# Antibody loops on a Holliday junction resolvase

The binder, an antibody Fv, covers a patch of a Holliday junction resolvase made up of a helix, neighboring strands and their loops. All structures and binding changes here are computed, and none is confirmed by measurement.

Target: MTGYASNRFRHNCSAKGCYYETLPDWTWMEKVFPRGIMPTDIDGMVELNSHFLFIEQKRAGVGLESGGQGLAMKRLSKLPGVTVVLFRPALTTPGGYQFLWIRDAKGSGWQDATLADFAVWLDLWCTNALSDSQAA

Starting binder: VH: EVQLVESGGGLVQPGGSLRLSCAASGFDIDDDIMSWVRQAPGKGLEWVASIDTFFRKTDYADSVKGRFTISADTSKNTAYLQMNSLRAEDTAVYYCARGGLATRVLSLWGQGTLVTVSS VL: DIQMTQSPSSLSASVGDRVTITCRASQDISSYLAWYQQKPGKAPKLLIYSASYLKSGVPSRFSGSGSGTDFTLTISSLQPEDFATYYCQQYYSFPWTFGQGTKVEIK

Backbone model:
């Protein structure tokens, strides 16, 4: 990722008081963080009962790269109660997707599934998160 | 290469016990659903047990519930089926199978190991 | 428990034939159905998941259809290597259950 400056392409607001007009240019952060590190976006995040699910979309055929966001996602997935799932369209199967859970070093590899299949796993994730006991 | 290898089958008398092993290579079982499926000679397929190693959940067919225990040892990358109080109707080839987290369908199967329960 | 009933139990066919095997669930299983192929002395092999999605590497002559309670496996032009027993399996809910199998034999 080229950093926070790329987020400026997300708003073409012409309305008075548009949220993105009020944000500073964050590109100066490149000079603050060592090794040229920049903030990255999170595509989706769900919290339920102190469990966190991060969902990151990739283009068809694109994998998890070894630096930057990829390394951050791997480290994030090692935290207790944190799950990271990548998904992408399947190249040869209309309406099909591929999913990758990145919480371990070996991983299970990309798995072919539909969104309906993934919904079943999401239900299990919710059930598991809600079953976690907590003080009153 | 990705594979599953079962072991531990053999001849046992009714009421006896056996422990089957399913050694996985080429993937980490800690992120999968591992299952045992059996097939009696000349018969169809019967699901026996599954362990979801991601959520640490087990499920059993009614015919084996209370007698069989599925488990996994992630340090050895191996799933197990402990079979107790064996009966003649437990005679079958036992297959270990991998079901991924997404679909849970049995996409990878081992070669099977024969269990014969006979007096 | 969800019972899976296959039809026919066996069939004879020639190379090049179109073969259709049906599977009926005792209750609505949405699209959570898989098809497996098994040859004598071998482990089953996954062909189709989610009722209609072909597993990578499976020939395009295989196709699946259906949802709810009625499902079909079709082989558009039977090949010599397709003589086998075929099983459907629901994975909608535990206990997972298989159909009784359909043996496809050479005529």
């Amino acid at each position: 990722m080229t950093g926070y400056a790329s987020n400026r392409f997300r708003h073409n607001c012409s309305a008075k008081g548009c949220y993105y007009e009020t944000l500073p240019d964050w590109t100066w952060m490149e000079k603050v963080f060592p090794r040229g590190i920049m903030p990255t976006d999170i595509d989706g995040m769900v919290e339920l009962n102190s469990h966190f699910l991060f969902i990151e979309q990739k283009r068809a055929g694109v994998g998890l790269e070894s630096g930057g966001q990829g390394l951050a996602m791997k480290r994030l997935s090692k935290l207790p109660g944190v799950t990271v799932v990548l998904f992408r369209p399947a190249l040869t199967t209309p309406g099909g997707y591929q999913f990758l859970w990145i919480r371990d070093a070996k991983g299970s590899g990309w798995q072919d599934a539909t969104l309906a299949d993934f919904a079943v796993w999401l239900d299990l994730w919710c059930t598991n998160a809600l079953s976690d006991s907590q003080a009153a | 290469e990705v594979q599953l290898v079962e072991s531990g089958g053999g001849l046992v008398q009714p009421g006896g016990s056996l422990r089957l092993s399913c050694a996985a290579s080429g993937f980490d079982i800690d992120d999968d659903i591992m299952s045992w499926v059996r097939q009696a000679p000349g018969k169809g397929l019967e699901w026996v047990a599954s362990i979801d190693t991601f959520f640490r959940k087990t499920d059993y067919a009614d015919s084996v519930k209370g007698r069989f225990t599925i488990s996994a040892d992630t340090s050895k990358n191996t799933a197990y089926l402990q079979m107790n109080s064996l009966r003649a109707e437990d005679t079958a080839v036992y297959y270990c199978a991998r079901g991924g987290l997404a679909t849970r369908v049995l996409s990878l199967w081992g070669q099977g190991t024969l269990v014969t329960v006979s007096s | 428990d969800i019972q899976m009933t296959q039809s026919p139990s066996s069939l004879s066919a020639s190379v090049g034939d179109r073969v259709t095997i049906t599977c009926r669930a005792s209750q609505d299983i949405s699209s959570y159905l898989a098809w497996y192929q098994q040859k004598p002395g071998k482990a089953p092999k996954l062909l189709i998941y989610s009722a209609s999605y072909l597993k990578s590497g499976v020939p395009s002559r295989f196709s699946g259809s259906g949802s709810g309670t009625d499902f079909t496996l079709t082989i558009s032009s039977l090949q010599p290597e397709d003589f086998a027993t075929y099983y459907c399996q629901q994975y909608y809910s535990f206990p997972w259950t298989f159909g009784q199998g359909t043996k496809v034999e050479i005529k």

Numbering runs sequentially along each chain, not by an antibody scheme. Binder residues are marked heavy-chain or light-chain, and all others belong to the target.

## CDR-H2 and neighboring loops

Following heavy-chain F55L, how does predicted binding compare with the starting design?

Result: It is far weaker. Heavy-chain Phe55, in CDR-H2, lies against Trp121, Leu124, Trp125 and Asn128 on the target helix. With leucine, no reliable bound structure emerges. Leucine is also hydrophobic, so this patch probably needs the particular size and flat shape of the phenyl ring.

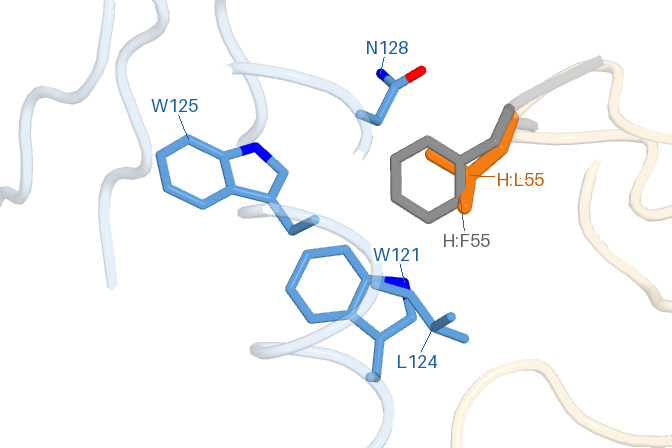
Heavy-chain F55L beside Trp121, Leu124, Trp125 and Asn128, with the old side chain gray, the new one orange and target residues blue. In every panel, a dashed line is a polar contact in that particular model; the text goes by what most predictions agree on, which may be fewer bonds.

Do heavy-chain D30S, F55L and R104E with light-chain Y49S improve predicted binding?

Result: No, it falls sharply, and the binder's placement is uncertain. Originally, heavy-chain Asp30 forms a salt bridge with Arg103, heavy-chain Arg104 rests on Leu124, and light-chain Tyr49 meets Asp112. F55L is already damaging alone, so little can be concluded about its companions.

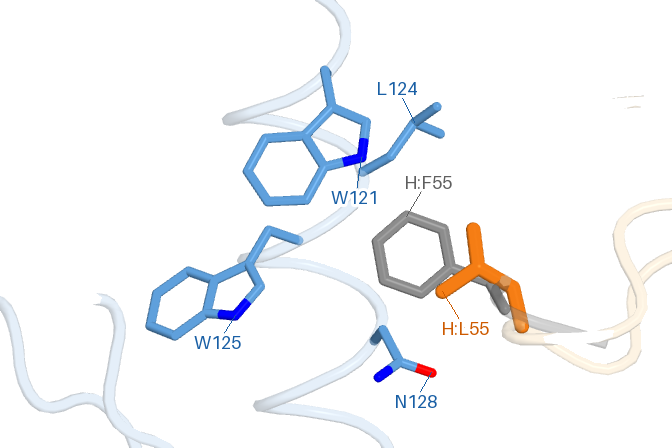
Heavy-chain F55L near Trp121, Leu124, Trp125 and Asn128, with the variant overlaid on the earlier design's pose.

Is the design with heavy-chain D31L, F54L, F55Y and G100L expected to retain less affinity than the starting one?

Result: Yes, it is predicted to retain less, and no dependable pose is found. Heavy-chain Asp31 loses the charge that pairs with Arg103, and heavy-chain Phe54 loses the ring that contacts Trp101, Arg103 and Trp121. Heavy-chain position 55 gains a hydroxyl and position 100 gains bulk. Any of these could contribute.

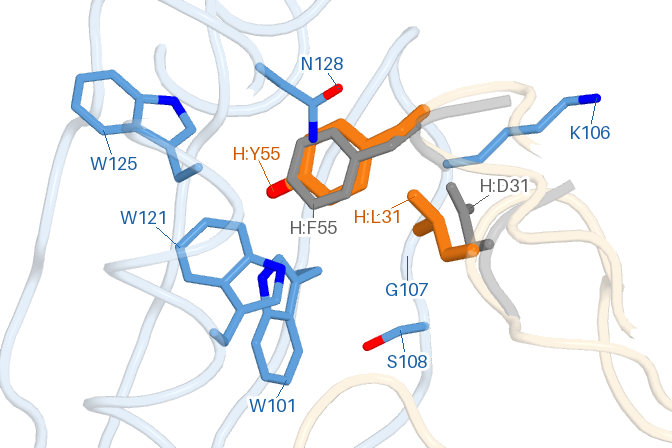
Heavy-chain D31L and F55Y with Trp101, Lys106, Ser108, Trp121 and Trp125.

What are heavy-chain D32E, F54W, R98H and L101R likely to do to binding?

Result: They likely diminish it greatly, and the complex cannot be modelled with confidence. In the starting design, heavy-chain Arg98 hydrogen-bonds to the Ser108 backbone and heavy-chain Leu101 sits on Trp101. Histidine may fall short, arginine brings charge to a hydrophobic contact, and tryptophan may crowd heavy-chain position 54. These effects cannot be separated.

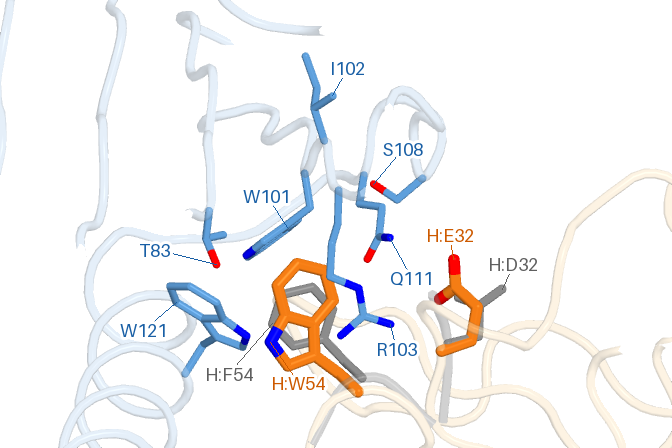
Heavy-chain F54W and D32E with Trp101, Arg103, Ser108, Gln111 and Trp121.

## CDR-H3 and the target's strands

With heavy-chain A102Q, how does modelled binding compare with the starting design?

Result: It is much worse. Heavy-chain Ala102 nestles against Trp101 and Gln111, and its backbone hydrogen-bonds to Gln111. The glutamine design has no trustworthy pose, which suggests that a long polar side chain does not fit where a methyl group does.

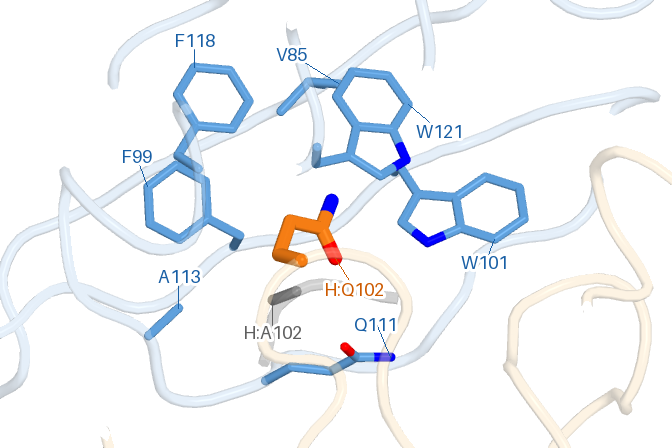
Heavy-chain A102Q among Phe99, Trp101, Gln111, Ala113, Phe118 and Trp121.

Does heavy-chain T103L strengthen predicted binding?

Result: Yes, it goes up, making this the best design so far. Threonine contacts Ala113 and Asp117, and leucine keeps both while reaching Asp112. Its larger nonpolar side chain plausibly covers this surface better.

Other heavy-chain contacts shift too. The Asp31 backbone gains a hydrogen bond to Gln111, Ala102 trades Gln111 for Asp117, and Asp30 gives up its salt bridge to Arg103.

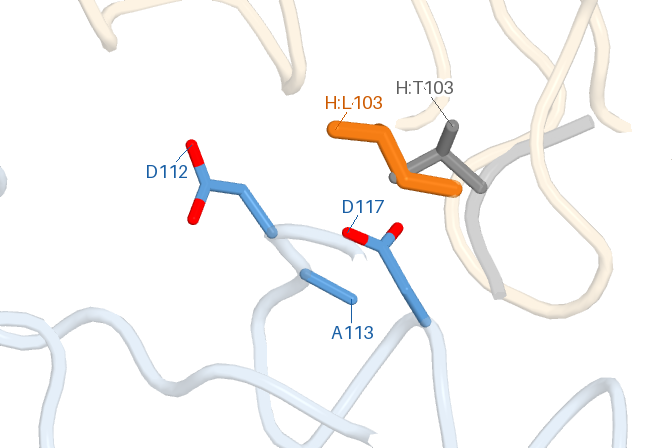
Heavy-chain T103L beside Asp112, Ala113 and Asp117.

Do heavy-chain D31L, L101N and L103F with light-chain Y91P leave less predicted affinity than the T103L design has?

Result: Yes, the predicted affinity is lower. Heavy-chain Leu31 lies along Arg103 and Lys106 to Ser108, but lacks the aspartate's salt bridge and backbone hydrogen bonds. Heavy-chain Asn101 keeps leucine's partners, whereas heavy-chain Phe103 loses Asp112. Light-chain Pro91 makes no lasting contact, and light-chain Tyr32 leaves Ala116. Lost polar bonds may matter, but no substitution is isolated.

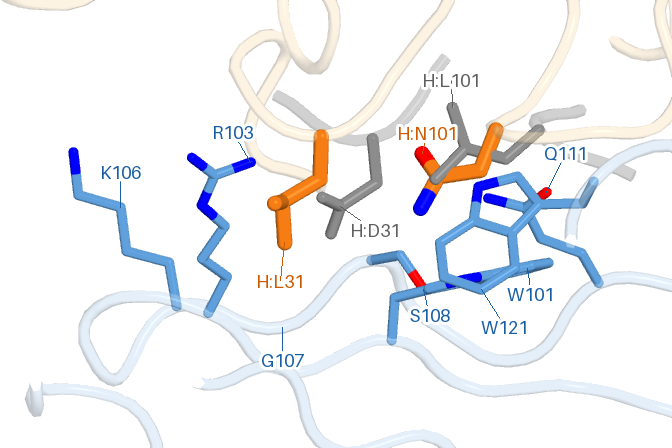
Heavy-chain D31L and L101N with Trp101, Arg103, Lys106, Ser108 and Gln111.

## CDR-H1 and the light-chain edge

What is the likely effect on binding of heavy-chain D30E and D32Y with light-chain Y53L and W96F?

Result: They likely enhance it greatly, and all four are carried forward. Heavy-chain Asp30 only grazes Arg103, while the longer glutamate forms a salt bridge with Lys106. Heavy-chain Tyr32 rests on Gln111, replacing a hydrogen bond to Ser108. Heavy-chain Asp31 switches its salt bridge from Arg103 to Lys106, and the heavy-chain Phe54 backbone now bonds to Arg103.

Light-chain Leu53 gives up tyrosine's packing on Thr93 and only brushes Thr114. Light-chain position 96 has no persistent target contact either way. The acids gathering around Lys106 are a plausible explanation, though the credit belongs to the set.

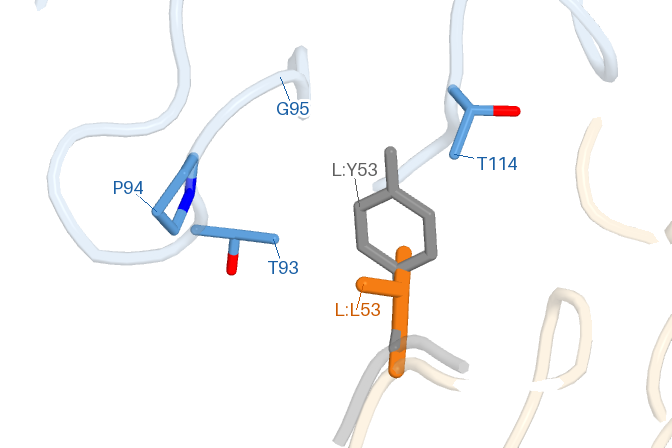
Light-chain Y53L near Thr93, Pro94, Gly95 and Thr114.

Following heavy-chain D31Q, Y32I, F55M and G100N, how does computed binding compare with the best design so far?

Result: It is far worse, with no reliable placement on the target. In the heavy chain, Gln31 cannot form a salt bridge with Lys106, Ile32 and Met55 remove the rings facing Gln111 and the helix, and Asn100 adds a side chain. The outcome fits a need for heavy-chain Phe55 without testing it separately.

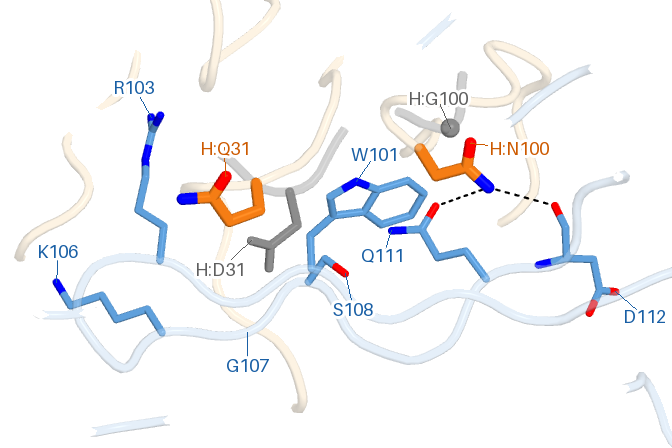
Heavy-chain D31Q and G100N with Arg103, Lys106, Ser108, Gln111 and Asp112.

Do heavy-chain S107D and light-chain Y32F make for better predicted binding?

Result: Yes, it improves, and this becomes the best design so far. Light-chain Phe32 loses tyrosine's hydrogen bond to the Ala116 backbone, but still packs against Ala116 and Val120 and adds Asp117. The hydroxyl therefore seems dispensable. Heavy-chain position 107 has no stable target contact before or after, so any contribution from it is probably indirect.

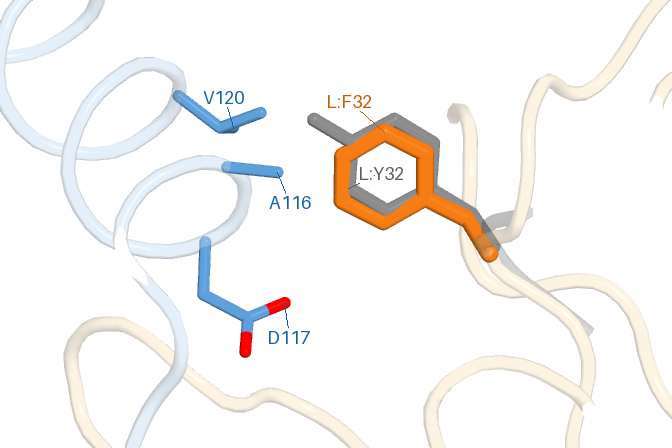
Light-chain Y32F against Ala116, Asp117 and Val120.

## Across the heavy-chain loops

Is the heavy-chain D31T and F54E design predicted to hold less affinity than the best design so far?

Result: Yes, much less is expected. Heavy-chain Glu54 gains a salt bridge with Arg103 but abandons Trp101 and Trp121. Heavy-chain Thr31 keeps the backbone bond to Gln111, yet the salt bridges from heavy-chain positions 28, 30 and 31 to Lys106 all disappear. One new ion pair apparently cannot offset these losses.

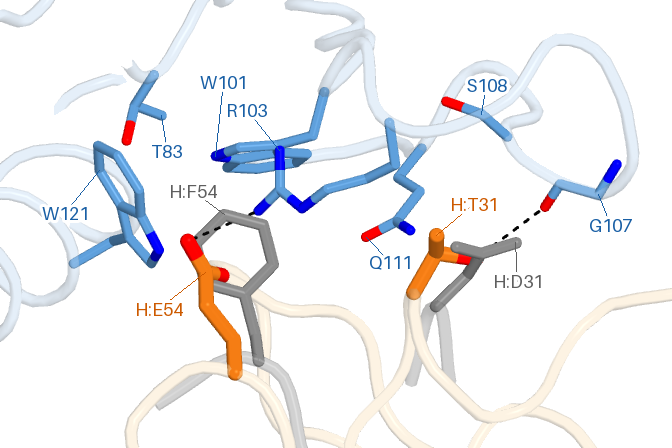
Heavy-chain D31T and F54E with Trp101, Arg103, Ser108, Gln111 and Trp121.

What are heavy-chain D28E, F54I, F55I and L103G expected to do to binding?

Result: They are expected to weaken it severely, and the bound arrangement is unresolved. Both CDR-H2 rings become branched aliphatic groups, glycine removes the side chain covering Asp112, Ala113 and Asp117, and the heavy-chain acid at 28, a partner of Lys106, lengthens. Lost packing is the likeliest cause.

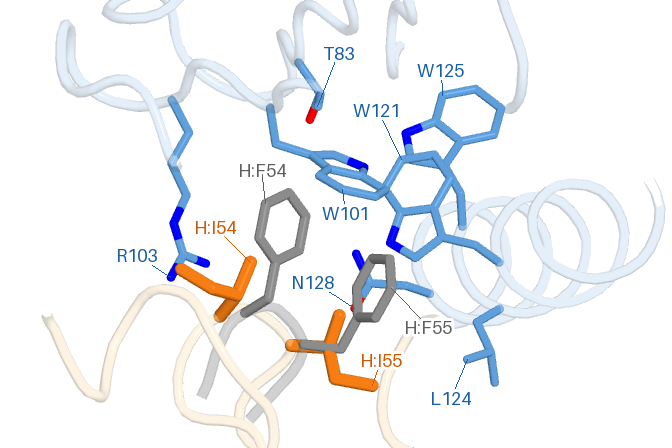
Heavy-chain F54I and F55I near Trp101, Trp121, Leu124 and Trp125, with the variant overlaid on the earlier design's pose.

With heavy-chain E30D, D31F and L103P plus light-chain F32K, how does predicted binding compare with the best design so far?

Result: It is weaker. Heavy-chain Asp30 keeps the Lys106 salt bridge but not the packing. Heavy-chain Phe31 spreads from Trp101 to Ser108 at the cost of its salt bridge, and heavy-chain Pro103 loses Asp112. Light-chain Lys32 pairs with Asp117 but leaves Ala116 and Val120. The new contacts seem not to repay those surrendered.

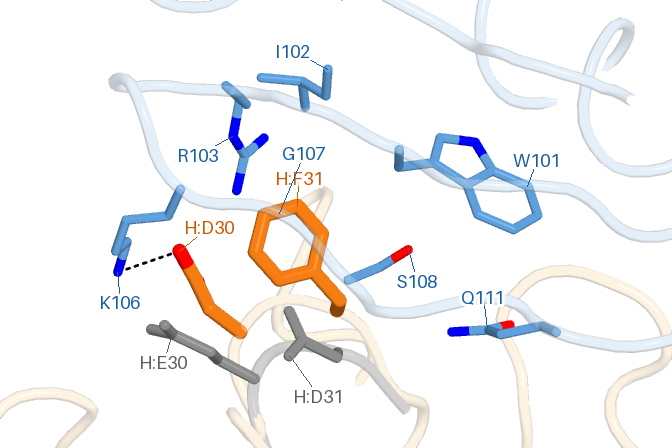
Heavy-chain D31F and E30D with Trp101, Arg103, Lys106, Ser108 and Gln111.

Does heavy-chain G100D raise predicted affinity?

Result: No, the predicted affinity drops steeply. Heavy-chain Gly100 scarcely meets Gln111, whereas aspartate packs against it, so the contacts do not explain the loss. The designs with leucine or asparagine here also fare badly, albeit alongside other substitutions. CDR-H3 may need glycine's small size or backbone freedom.

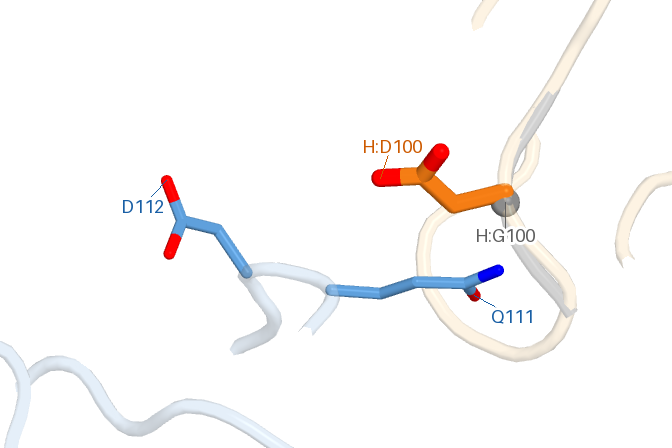
Heavy-chain G100D beside Gln111 and Asp112.

## The whole interface

The best design overall carries heavy-chain D30E, D32Y, T103L and S107D with light-chain Y32F, Y53L and W96F. It is predicted to bind far better than the starting design, with a confidently modelled interface.

Final binder: VH: EVQLVESGGGLVQPGGSLRLSCAASGFDIEDYIMSWVRQAPGKGLEWVASIDTFFRKTDYADSVKGRFTISADTSKNTAYLQMNSLRAEDTAVYYCARGGLALRVLDLWGQGTLVTVSS VL: DIQMTQSPSSLSASVGDRVTITCRASQDISSFLAWYQQKPGKAPKLLIYSASLLKSGVPSRFSGSGSGTDFTLTISSLQPEDFATYYCQQYYSFPFTFGQGTKVEIK

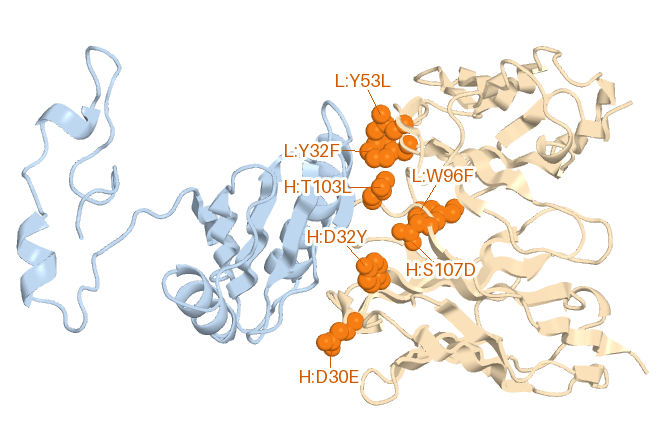
The final complex, with the target pale blue, the binder pale orange and side chains that differ from the start as orange spheres.

The predictions favor phenylalanine at heavy-chain 55 against the helix around Trp121 and Trp125. Heavy-chain Phe54 and Leu101 cover Trp101, although neither is tested alone. In CDR-H3, they favor glycine at 100, a small alanine at 102, and leucine at 103 across Asp112, Ala113 and Asp117.

With support only from combined substitutions, they also favor acids at heavy-chain 28, 30 and 31 around Lys106, tyrosine at heavy-chain 32 on Gln111, and phenylalanine at light-chain 32 on Ala116 and Val120. They argue against replacing the CDR-H2 rings, enlarging heavy-chain 100 or 102, removing the charge at heavy-chain 31, or trading aromatic packing for a lone salt bridge.